The target is a DUF2442 domain-containing protein from Ruminococcus, and the sequence used here may be one domain of a longer protein. The binder is an antibody Fv, a VH and a VL domain. Residues are numbered sequentially along each chain, so the numbers will not match the usual antibody schemes.

Target sequence: MKTVISVQPLSNYRLLLEFDNGEKRIGDISPLLAKPVFTFLKDTVFFNAVYIECGAVTWKDQNGNEVDICPDKLYMDSVPA

Starting binder, VH then VL: VH: EVQLVQSGAEVKKPGSSVKVSCKASGYTVRNADMHWVRQAPGQSLEWIGYIFAPLGLLDYNQKFKNRATLTVDNPTNTAYMELSSLRSEDTAFYYCVNKGPGNQYWGQGTLVTVSS VL: DIQLTQSPSTLSASVGDRVTITCRASESLEYSRVNYLTWFQQKPGKAPKLLMYAASNLQSGVPSRFSGSGSGTEFTLTISSLQPDDFATYYCQQSYEYPLSFGQGTKVEVK

Structure prediction before any mutation:
């Protein structure tokens, strides 16, 4: 099980990620923007306000609710930095 | 002060096409999803599709079988919905809906009547 | 595709009545503890008006007599004391997955 220990937003809906195993990886979030539950991230004010909660990449949506991505899925879908 | 103003009512013959415009003011159309929804008289609402121009994202309700085309013209801040091969069943009010985070704005609706 | 079924289809009520409308989804609408269900009010000749979002959040400017509840596959809209302005048709709509879909509507009419 992987956890994320740092995250930095990049241009074009990408994230610079560091996992607890020391790996640095690039996550491309743009495919998730085709899903309605992630629509709020199209606004880069929301996208850039990314943070980590309990080892998961997390955002607050327009209602203040926390929306996160499973760290194992994010690891599998990311590429080495 | 956000407004979506749609083009006027249209009467069309079966087999023709219609293009409904939706001009935004107080809001930039290219920065949010633009959805299109229709409502036949006396019936429920039906989602047609959406466009998000910055990423080239489009999705259509499969019911329309490539008959619908959604576009955005950034210089005029206007979205368009074109529906081809019209049938009498396409008679409906057509709405544009701008869906941003925490906000949802509806056009006034455009009646499209398809009759011979 | 997610189907929404509202009940009842028509409801006769008097001013002051408590009104409850149910919306049932064919699949769960929950992601990350958020339920992606919206309620609309529509009056004849007008575009729908947003009442509730995320199942239970009241839209700004909507009277507090409106409330929403539910999670997963079953949701309710409640009007605690019906007012003359509340005679209208109500729709639920899901925004969990494309294609977006609407319930068939519930018409609230004067008894």
């Amino acid at each position: 099980m992987k956890t994320v220990i740092s995250v930095q937003p990049l241009s074009n809906y990408r994230l610079l990620l560091e996992f607890d195993n020391g790996e640095k990886r690039i996550g491309d979030i743009s495919p998730l923007l085709a899903k309605p539950v992630f629509t709020f991230l199209k606004d880069t004010v929301f996208f850039n306000a990314v943070y980590i909660e309990c080892g998961a990449v997390t955002w607050k949506d327009q209602n203040g609710n926390e929306v996160d991505i499973c760290p194992d899925k994010l690891y599998m879908d990311s590429v080495p930095a | 002060e956000v407004q979506l103003v749609q083009s006027g009512a249209e009467v069309k013959k079966p087999g023709s096409s219609v293009k409904v415009s939706c001009k935004a003011s107080g809001y930039t159309v290219r920065n949010a999803d633009m959805h299109w929804v229709r409502q036949a008289p006396g019936q429920s609402l039906e989602w047609i599709g959406y466009i998000f121009a910055p990423l080239g994202l489009l999705d259509y309700n499969q019911k329309f079988k490539n008959r619908a085309t959604l576009t955005v013209d950034n210089p005029t801040n206007t979205a368009y919905m074109e529906l081809s091969s019209l049938r009498s069943e396409d008679t409906a009010f057509y709405y544009c809906v701008n869906k941003g985070p925490g906000n949802q704005y509806w056009g006034q609706g455009t009646l499209v009547t398809v009759s011979s | 595709d997610i189907q929404l079924t509202q009940s009842p289809s028509t409801l006769s009520a008097s001013v002051g009545d408590r009104v409850t409308i149910t919306c049932r989804a064919s699949e769960s609408l929950e992601y990350s503890r958020v339920n992606y269900l919206t309620w609309f009010q529509q009056k004849p000749g007008k575009a729908p008006k947003l009442l509730m979002y995320a199942a239970s959040n009241l839209q700004s400017g909507v009277p507090s007599r409106f409330s929403g509840s539910g999670s997963g596959t079953e949701f309710t809209l409640t009007i605690s004391s019906l007012q003359p302005d509340d005679f209208a048709t109500y729709y639920c709509q899901q925004s969990y997955e494309y294609p977006l879909s609407f319930g068939q509507g519930t018409k609230v009419e004067v008894k």

The site on the target centers on a helical stretch, L33 to K42, with F46 further along. Beside it lie the strand residues D61, N65, E66, V67 and D68, and loop residues including Y13, K35, D43, Q62 and N63. It is a mixed surface: greasy patches at L33, A34, P36, V37 and F38, a positive charge at K42, and polar edges. Both the structures and the verdicts here are computed: a model generates each interface and a predictor judges the binding from it, with nothing measured.

In the starting binder, VH covers one end of the site. D33 forms a salt bridge with the target's K42, F52 lies against that same lysine, L55 reaches Y13 and L33, and L57 sits on L33 and A34. VL covers the rest. Y31 nestles among V37, F38 and V67 and hydrogen-bonds to the backbone of D68, while S32 hydrogen-bonds to the backbone of E66 and D68 and touches V67. V34 contacts N65, Y36 contacts V37, Y53 contacts N63, and Y98 and L100 both rest on P36. This binder is the first incumbent.

The first mutant is Y98E + L100S in VL. Both residues belong to CDR-L3, and both old side chains lie against the target's P36. With the two swaps in place, the binder plausibly binds the target much worse than the incumbent, which stays. The model does not place either new side chain reliably. A likely reason is that a charged and a small polar group replace two greasy contacts with a proline, though the pair cannot be split here.

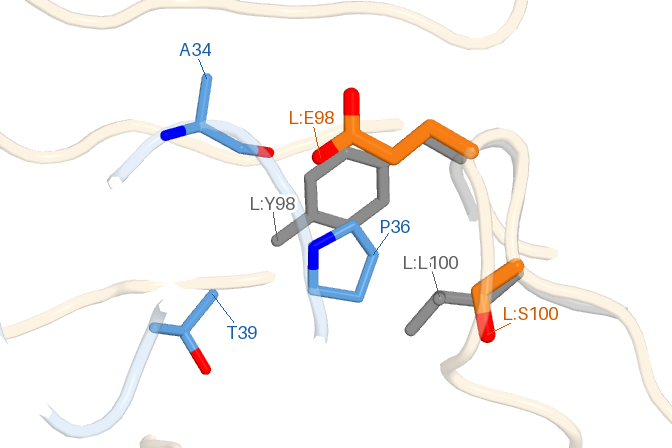
VL Y98E + L100S beside target residues A34, P36 and T39, with the old side chains in gray, the new ones in orange and the target in blue. Throughout, dashed lines are the polar contacts of just the one model drawn; some don't hold up in repeat predictions, and the text doesn't count them.

The next mutant takes one of those positions alone, VL L100T. The leucine being replaced rests on P36 of the target. After L100T, the binder is predicted to hold on to the target more loosely than the incumbent does, and the swap is dropped. The threonine has no dependable position in the model. It is smaller and more polar than leucine, so it probably offers the proline less hydrophobic surface.

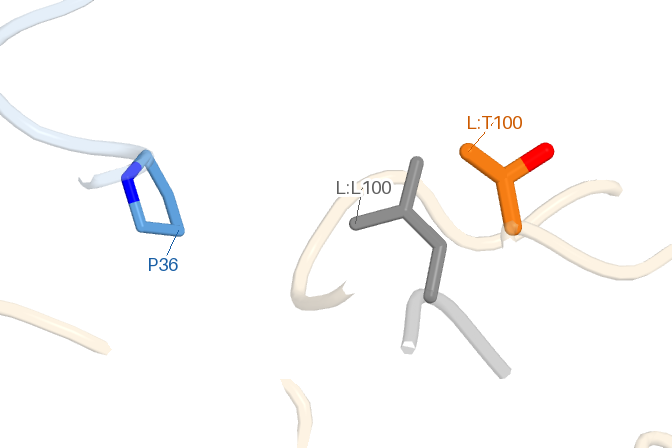
VL L100T beside target residue P36.

The third mutant moves to VH with D33R + P101A. D33, in CDR-H1, makes the salt bridge with the target's K42; P101, in CDR-H3, only grazes F46 and Q62. The short version for D33R + P101A: likely much worse binding, and the incumbent stays. Neither new residue is modelled with confidence. Arginine would set a positive charge near the target's lysine where a negative one had been, which probably hurts, but the share due to P101A is unknown.

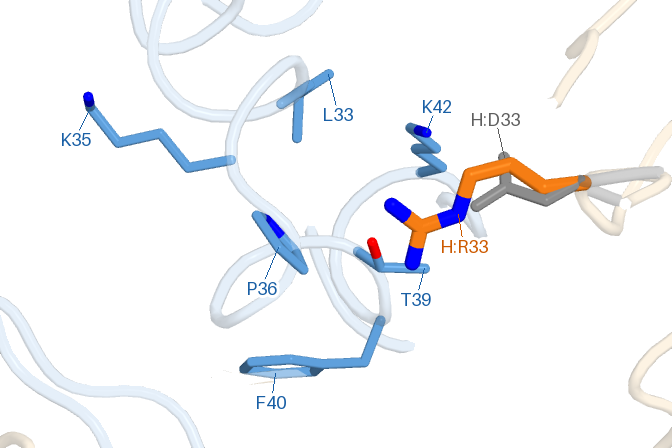
VH D33R, laid onto the earlier design's pose, near target residues L33, K35, P36, T39, F40 and K42.

The fourth mutant is VH F52Y, in CDR-H2, where the phenylalanine lies against the target's K42. With F52Y in place, the binder plausibly binds the target better, and it becomes the new incumbent. The tyrosine keeps the contact with K42, while S32 of VL loses its hydrogen bond to the backbone of E66. The added hydroxyl may simply suit the polar surroundings of a lysine better than a bare ring does.

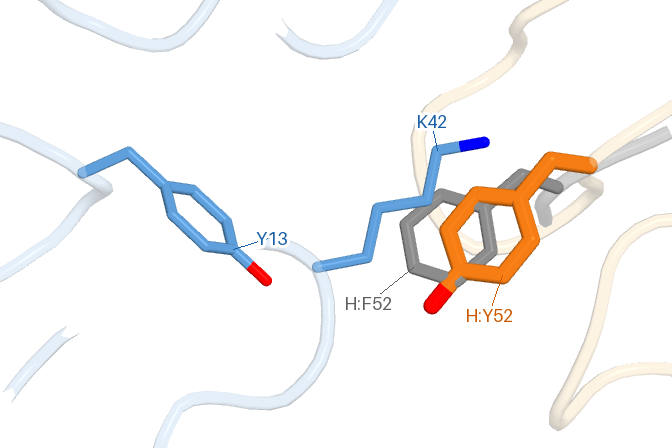
VH F52Y beside target residues Y13 and K42.

The fifth mutant pairs R30T in VH with L29I in VL. These sit in CDR-H1 and CDR-L1, and neither old side chain has a steady contact with the target. After R30T + L29I, the binder is expected to hold on to the target more tightly than the incumbent does, so both swaps are carried forward. The new residues do not touch the target steadily either. The one recorded gain is elsewhere, a hydrogen bond from the backbone of VH P101 to the target's Q62. The contacts do not explain how these swaps would produce it, or which of them matters.

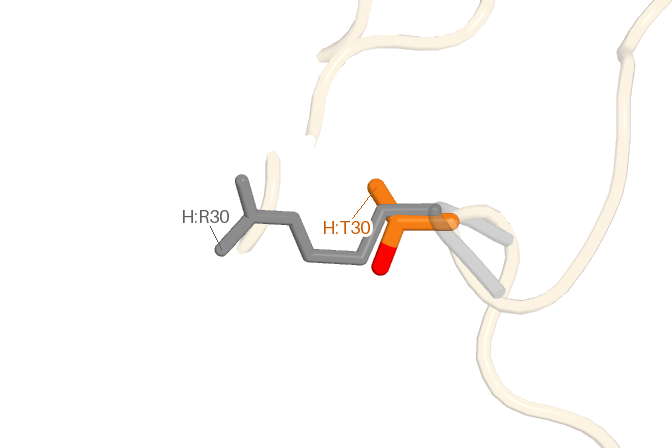
VH R30T, with no target residue close enough to be drawn.

The sixth mutant is VH Y52F + P101S. Y52 lies against K42 of the target, and P101 now touches Q62 as well as hydrogen-bonding to it through its backbone. The short version for Y52F + P101S: likely worse binding, so the incumbent holds. F52 still covers K42, S101 picks up a hydrogen bond to D43 and a contact with F46, and VL S32 regains its bond to the backbone of E66. The new contacts therefore do not account for the drop. Losing the tyrosine hydroxyl may contribute, in line with the earlier F52Y result, but P101S is not tested apart from it.

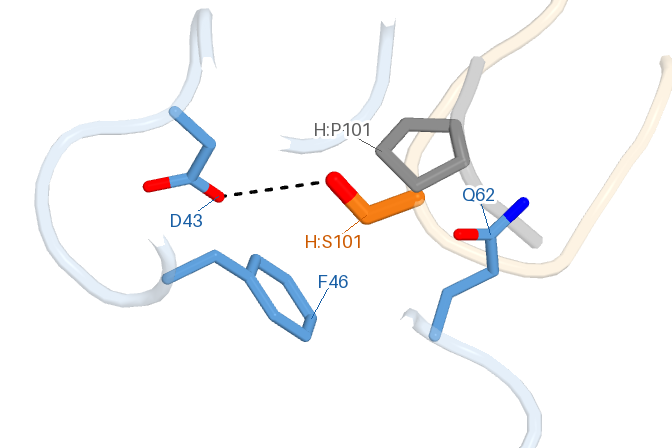
VH P101S beside target residues D43, F46 and Q62.

The seventh mutant is VL Y31E, in CDR-L1. The tyrosine touches V37, F38 and V67 of the target and hydrogen-bonds to the backbone of D68. With Y31E in place, the binder plausibly binds the target much worse, and the swap is rejected. The model finds no trustworthy position for the glutamate. A negative charge is a poor match for a greasy pocket, and the acidic D68 close by probably makes it less welcome still.

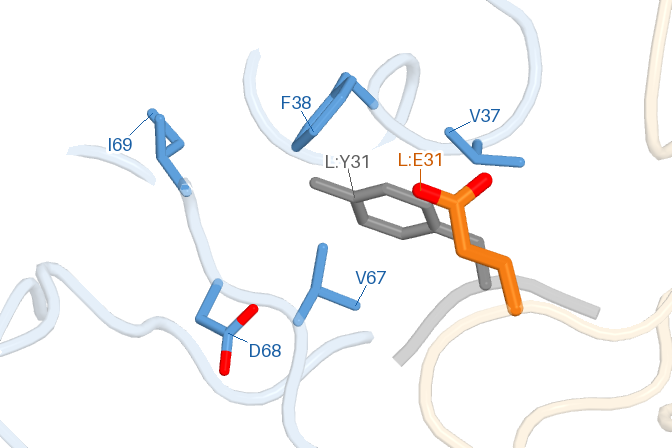
VL Y31E beside target residues V37, F38, V67, D68 and I69.

The eighth mutant returns to that tyrosine with a different replacement and adds a VH swap: Y52W in VH + Y31I in VL. Y52 covers the target's K42, and Y31 has the contacts just described. After Y52W + Y31I, the binder is predicted to hold on to the target far more loosely than the incumbent does, which remains in place. Neither new side chain is positioned with confidence. Isoleucine is greasy but has neither ring nor hydroxyl, which may be part of the trouble; what the tryptophan does cannot be read from this pair.

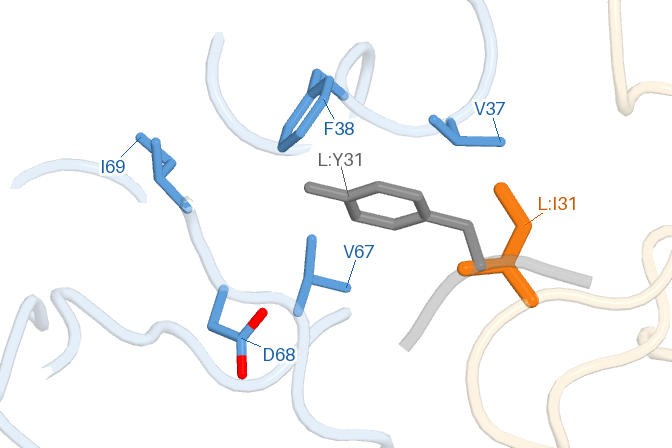
VL Y31I, from the mutant that also carries VH Y52W, beside target residues V37, F38, V67, D68 and I69.

The ninth mutant is L57Y in VH + V34S in VL. L57, in CDR-H2, sits on the target's L33 and A34, and V34, in CDR-L1, contacts N65. The short version for L57Y + V34S: likely much worse binding, and the incumbent stays. The whole pose shifts. Y57 now only brushes K42, S34 has no steady contact, and the VH P101 backbone bond to Q62 is gone. The larger, more polar tyrosine probably fits poorly against leucine and alanine, though V34S may share the blame.

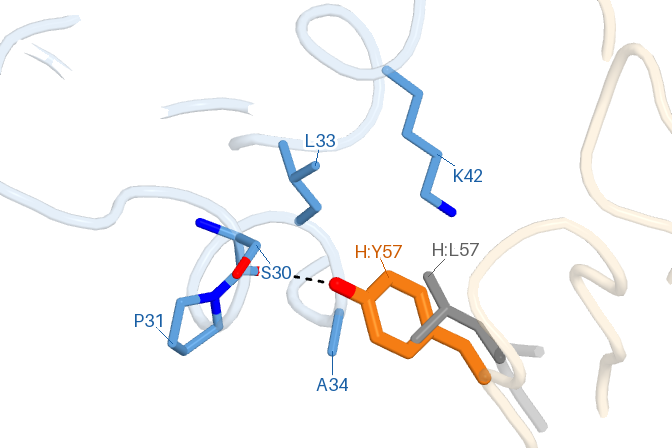
VH L57Y near target residues S30, P31, L33, A34 and K42.

The tenth mutant is VL Y31I alone, replacing the tyrosine that contacts V37, F38 and V67 and bonds to the D68 backbone. With Y31I in place, the binder plausibly binds the target much worse than the incumbent, so the tyrosine stays. The isoleucine keeps only V37. Neighboring S32 of VL also loses V67 and its bond to the D68 backbone, and VH P101 loses its bond to Q62. This points to the aromatic ring and hydroxyl, rather than greasiness alone, as what the site rewards here.

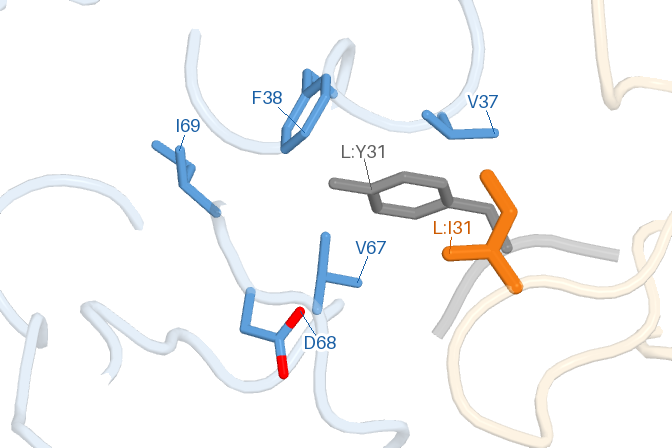
VL Y31I, as a single swap, beside target residues V37, F38, V67, D68 and I69.

The eleventh mutant is VL V34I, which adds one carbon to a side chain resting on the target's N65. After V34I, the binder is predicted to hold on to the target about as tightly as the incumbent does, and the swap is not kept. I34 still contacts N65, while the backbone bond from VH P101 to Q62 disappears. Valine and isoleucine are close in size and character, which fits the flat result.

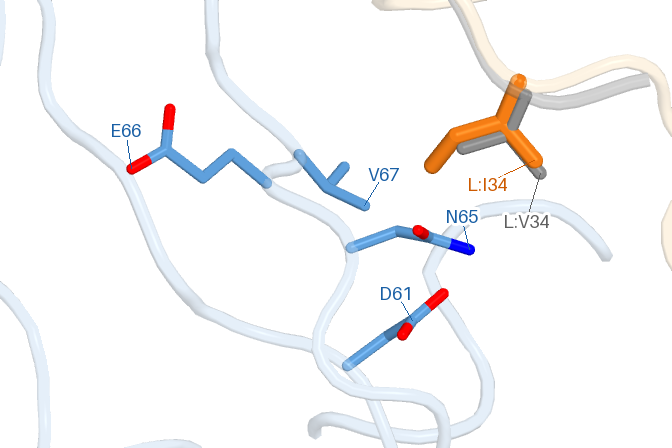
VL V34I beside target residues D61, N65, E66 and V67.

The twelfth mutant is VL L100G. In the current incumbent this leucine only grazes P36 of the target. The short version for L100G: likely much worse binding, so the leucine stays. G100 has no steady contact. VH D33 gains a hydrogen bond to T39, and the P101 backbone bond to Q62 is lost. Glycine removes the hydrophobic side chain entirely, which is the probable cause, although so light a contact does not fully explain so large a fall.

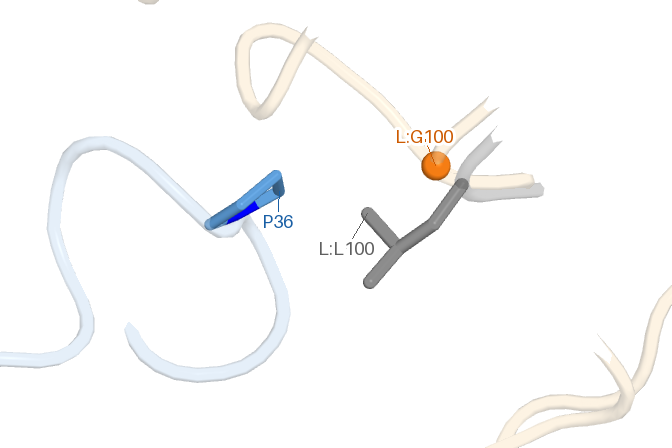
VL L100G near target residue P36.

The thirteenth mutant is VL S95E, in CDR-L3, where the serine lightly touches P36 and V37 of the target. With S95E in place, the binder plausibly binds the target better, and it becomes the incumbent. E95 touches the same two residues just as lightly. VH D33 gains a hydrogen bond to T39, while the P101 backbone bond to Q62 is lost. The direct contacts hardly change, so they leave the gain unexplained.

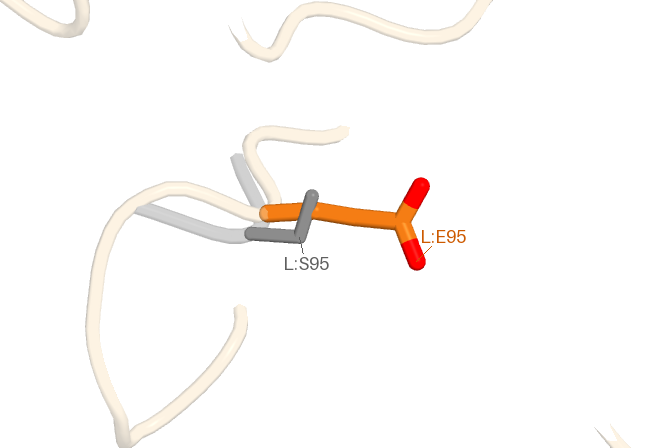
VL S95E, with no target residue close enough to be drawn.

The fourteenth mutant is VL A54P + Y98W. A54, in CDR-L2, grazes N63 and N65, and Y98 rests on P36. After A54P + Y98W, the binder is expected to hold on to the target far more loosely than the incumbent does, and neither swap is kept. W98 still covers P36, but P54 has no steady contact, VL Y53 lets go of N63, and VH D33 loses its bond to T39. The bulkier tryptophan may not fit as well as tyrosine, but the proline could equally be responsible.

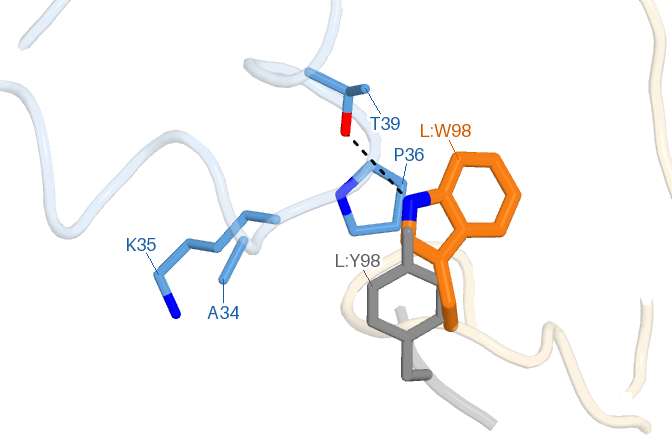
VL Y98W beside target residues A34, K35, P36 and T39.

The fifteenth mutant is VL V34I + N57G. V34 contacts the target's N65, and N57, in CDR-L2, has no steady contact. The short version for V34I + N57G: likely better binding, and both swaps are carried forward. I34 keeps N65, and G57 still touches nothing steadily. The contacts do not show where the gain comes from. V34I alone was neutral in an earlier background, which hints at N57G or the combination without proving either.

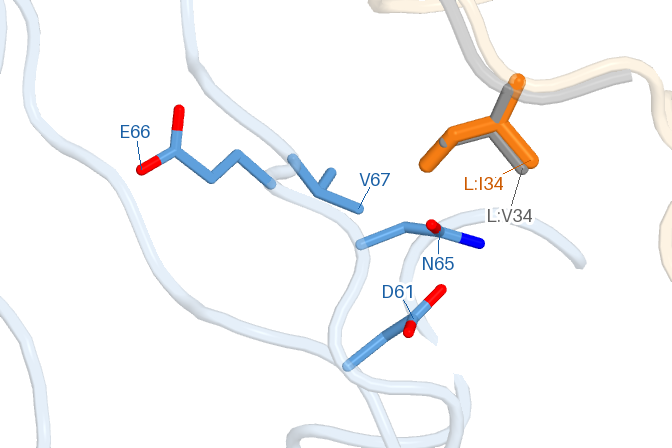
VL V34I, from the mutant that also carries N57G, beside target residues D61, N65, E66 and V67.

That last mutant is the overall best, and it is predicted to bind far better than the starting binder. It carries F52Y and R30T in VH, and L29I, V34I, N57G and S95E in VL.

Final binder, VH then VL: VH: EVQLVQSGAEVKKPGSSVKVSCKASGYTVTNADMHWVRQAPGQSLEWIGYIYAPLGLLDYNQKFKNRATLTVDNPTNTAYMELSSLRSEDTAFYYCVNKGPGNQYWGQGTLVTVSS VL: DIQLTQSPSTLSASVGDRVTITCRASESIEYSRINYLTWFQQKPGKAPKLLMYAASGLQSGVPSRFSGSGSGTEFTLTISSLQPDDFATYYCQQEYEYPLSFGQGTKVEVK

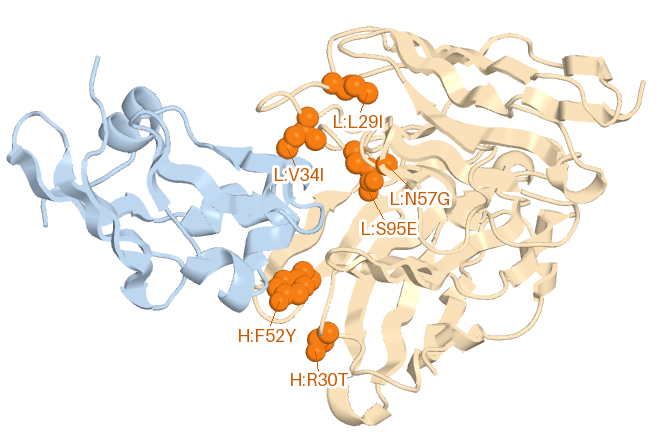
The whole final complex, target in pale blue and binder in pale orange, with the side chains that differ from the start shown as orange spheres.

What this target wants, as far as the predictions favor anything, is a greasy and aromatic surface with a few well-placed polar groups. VL Y31 is the clearest anchor: it reaches V37, F38, V67 and D68, and both glutamate and isoleucine cost a great deal there, so keep an aromatic side chain with a hydroxyl. VL L100 should stay a sizeable hydrophobe, since threonine and glycine each lose ground alone. VL Y98 belongs on P36; glutamate and tryptophan both coincide with large losses, but always with a second swap alongside.

On VH, an acid at D33 suits K42, and a positive charge is best avoided, though D33R was only seen with P101A. Tyrosine at 52 is favored over phenylalanine against that lysine, and tryptophan remains unsettled. Leucine at 57 matches L33 and A34; tyrosine there looks risky, again from a paired test. P101 is best left alone, as alanine and serine appeared only in losing pairs. VL 34 accepts valine or isoleucine against N65, with serine in doubt. Finally, some predicted gains, such as S95E and the pairs R30T + L29I and V34I + N57G, come with little or no change in direct contact, so positions at the rim deserve testing too, preferably one swap at a time.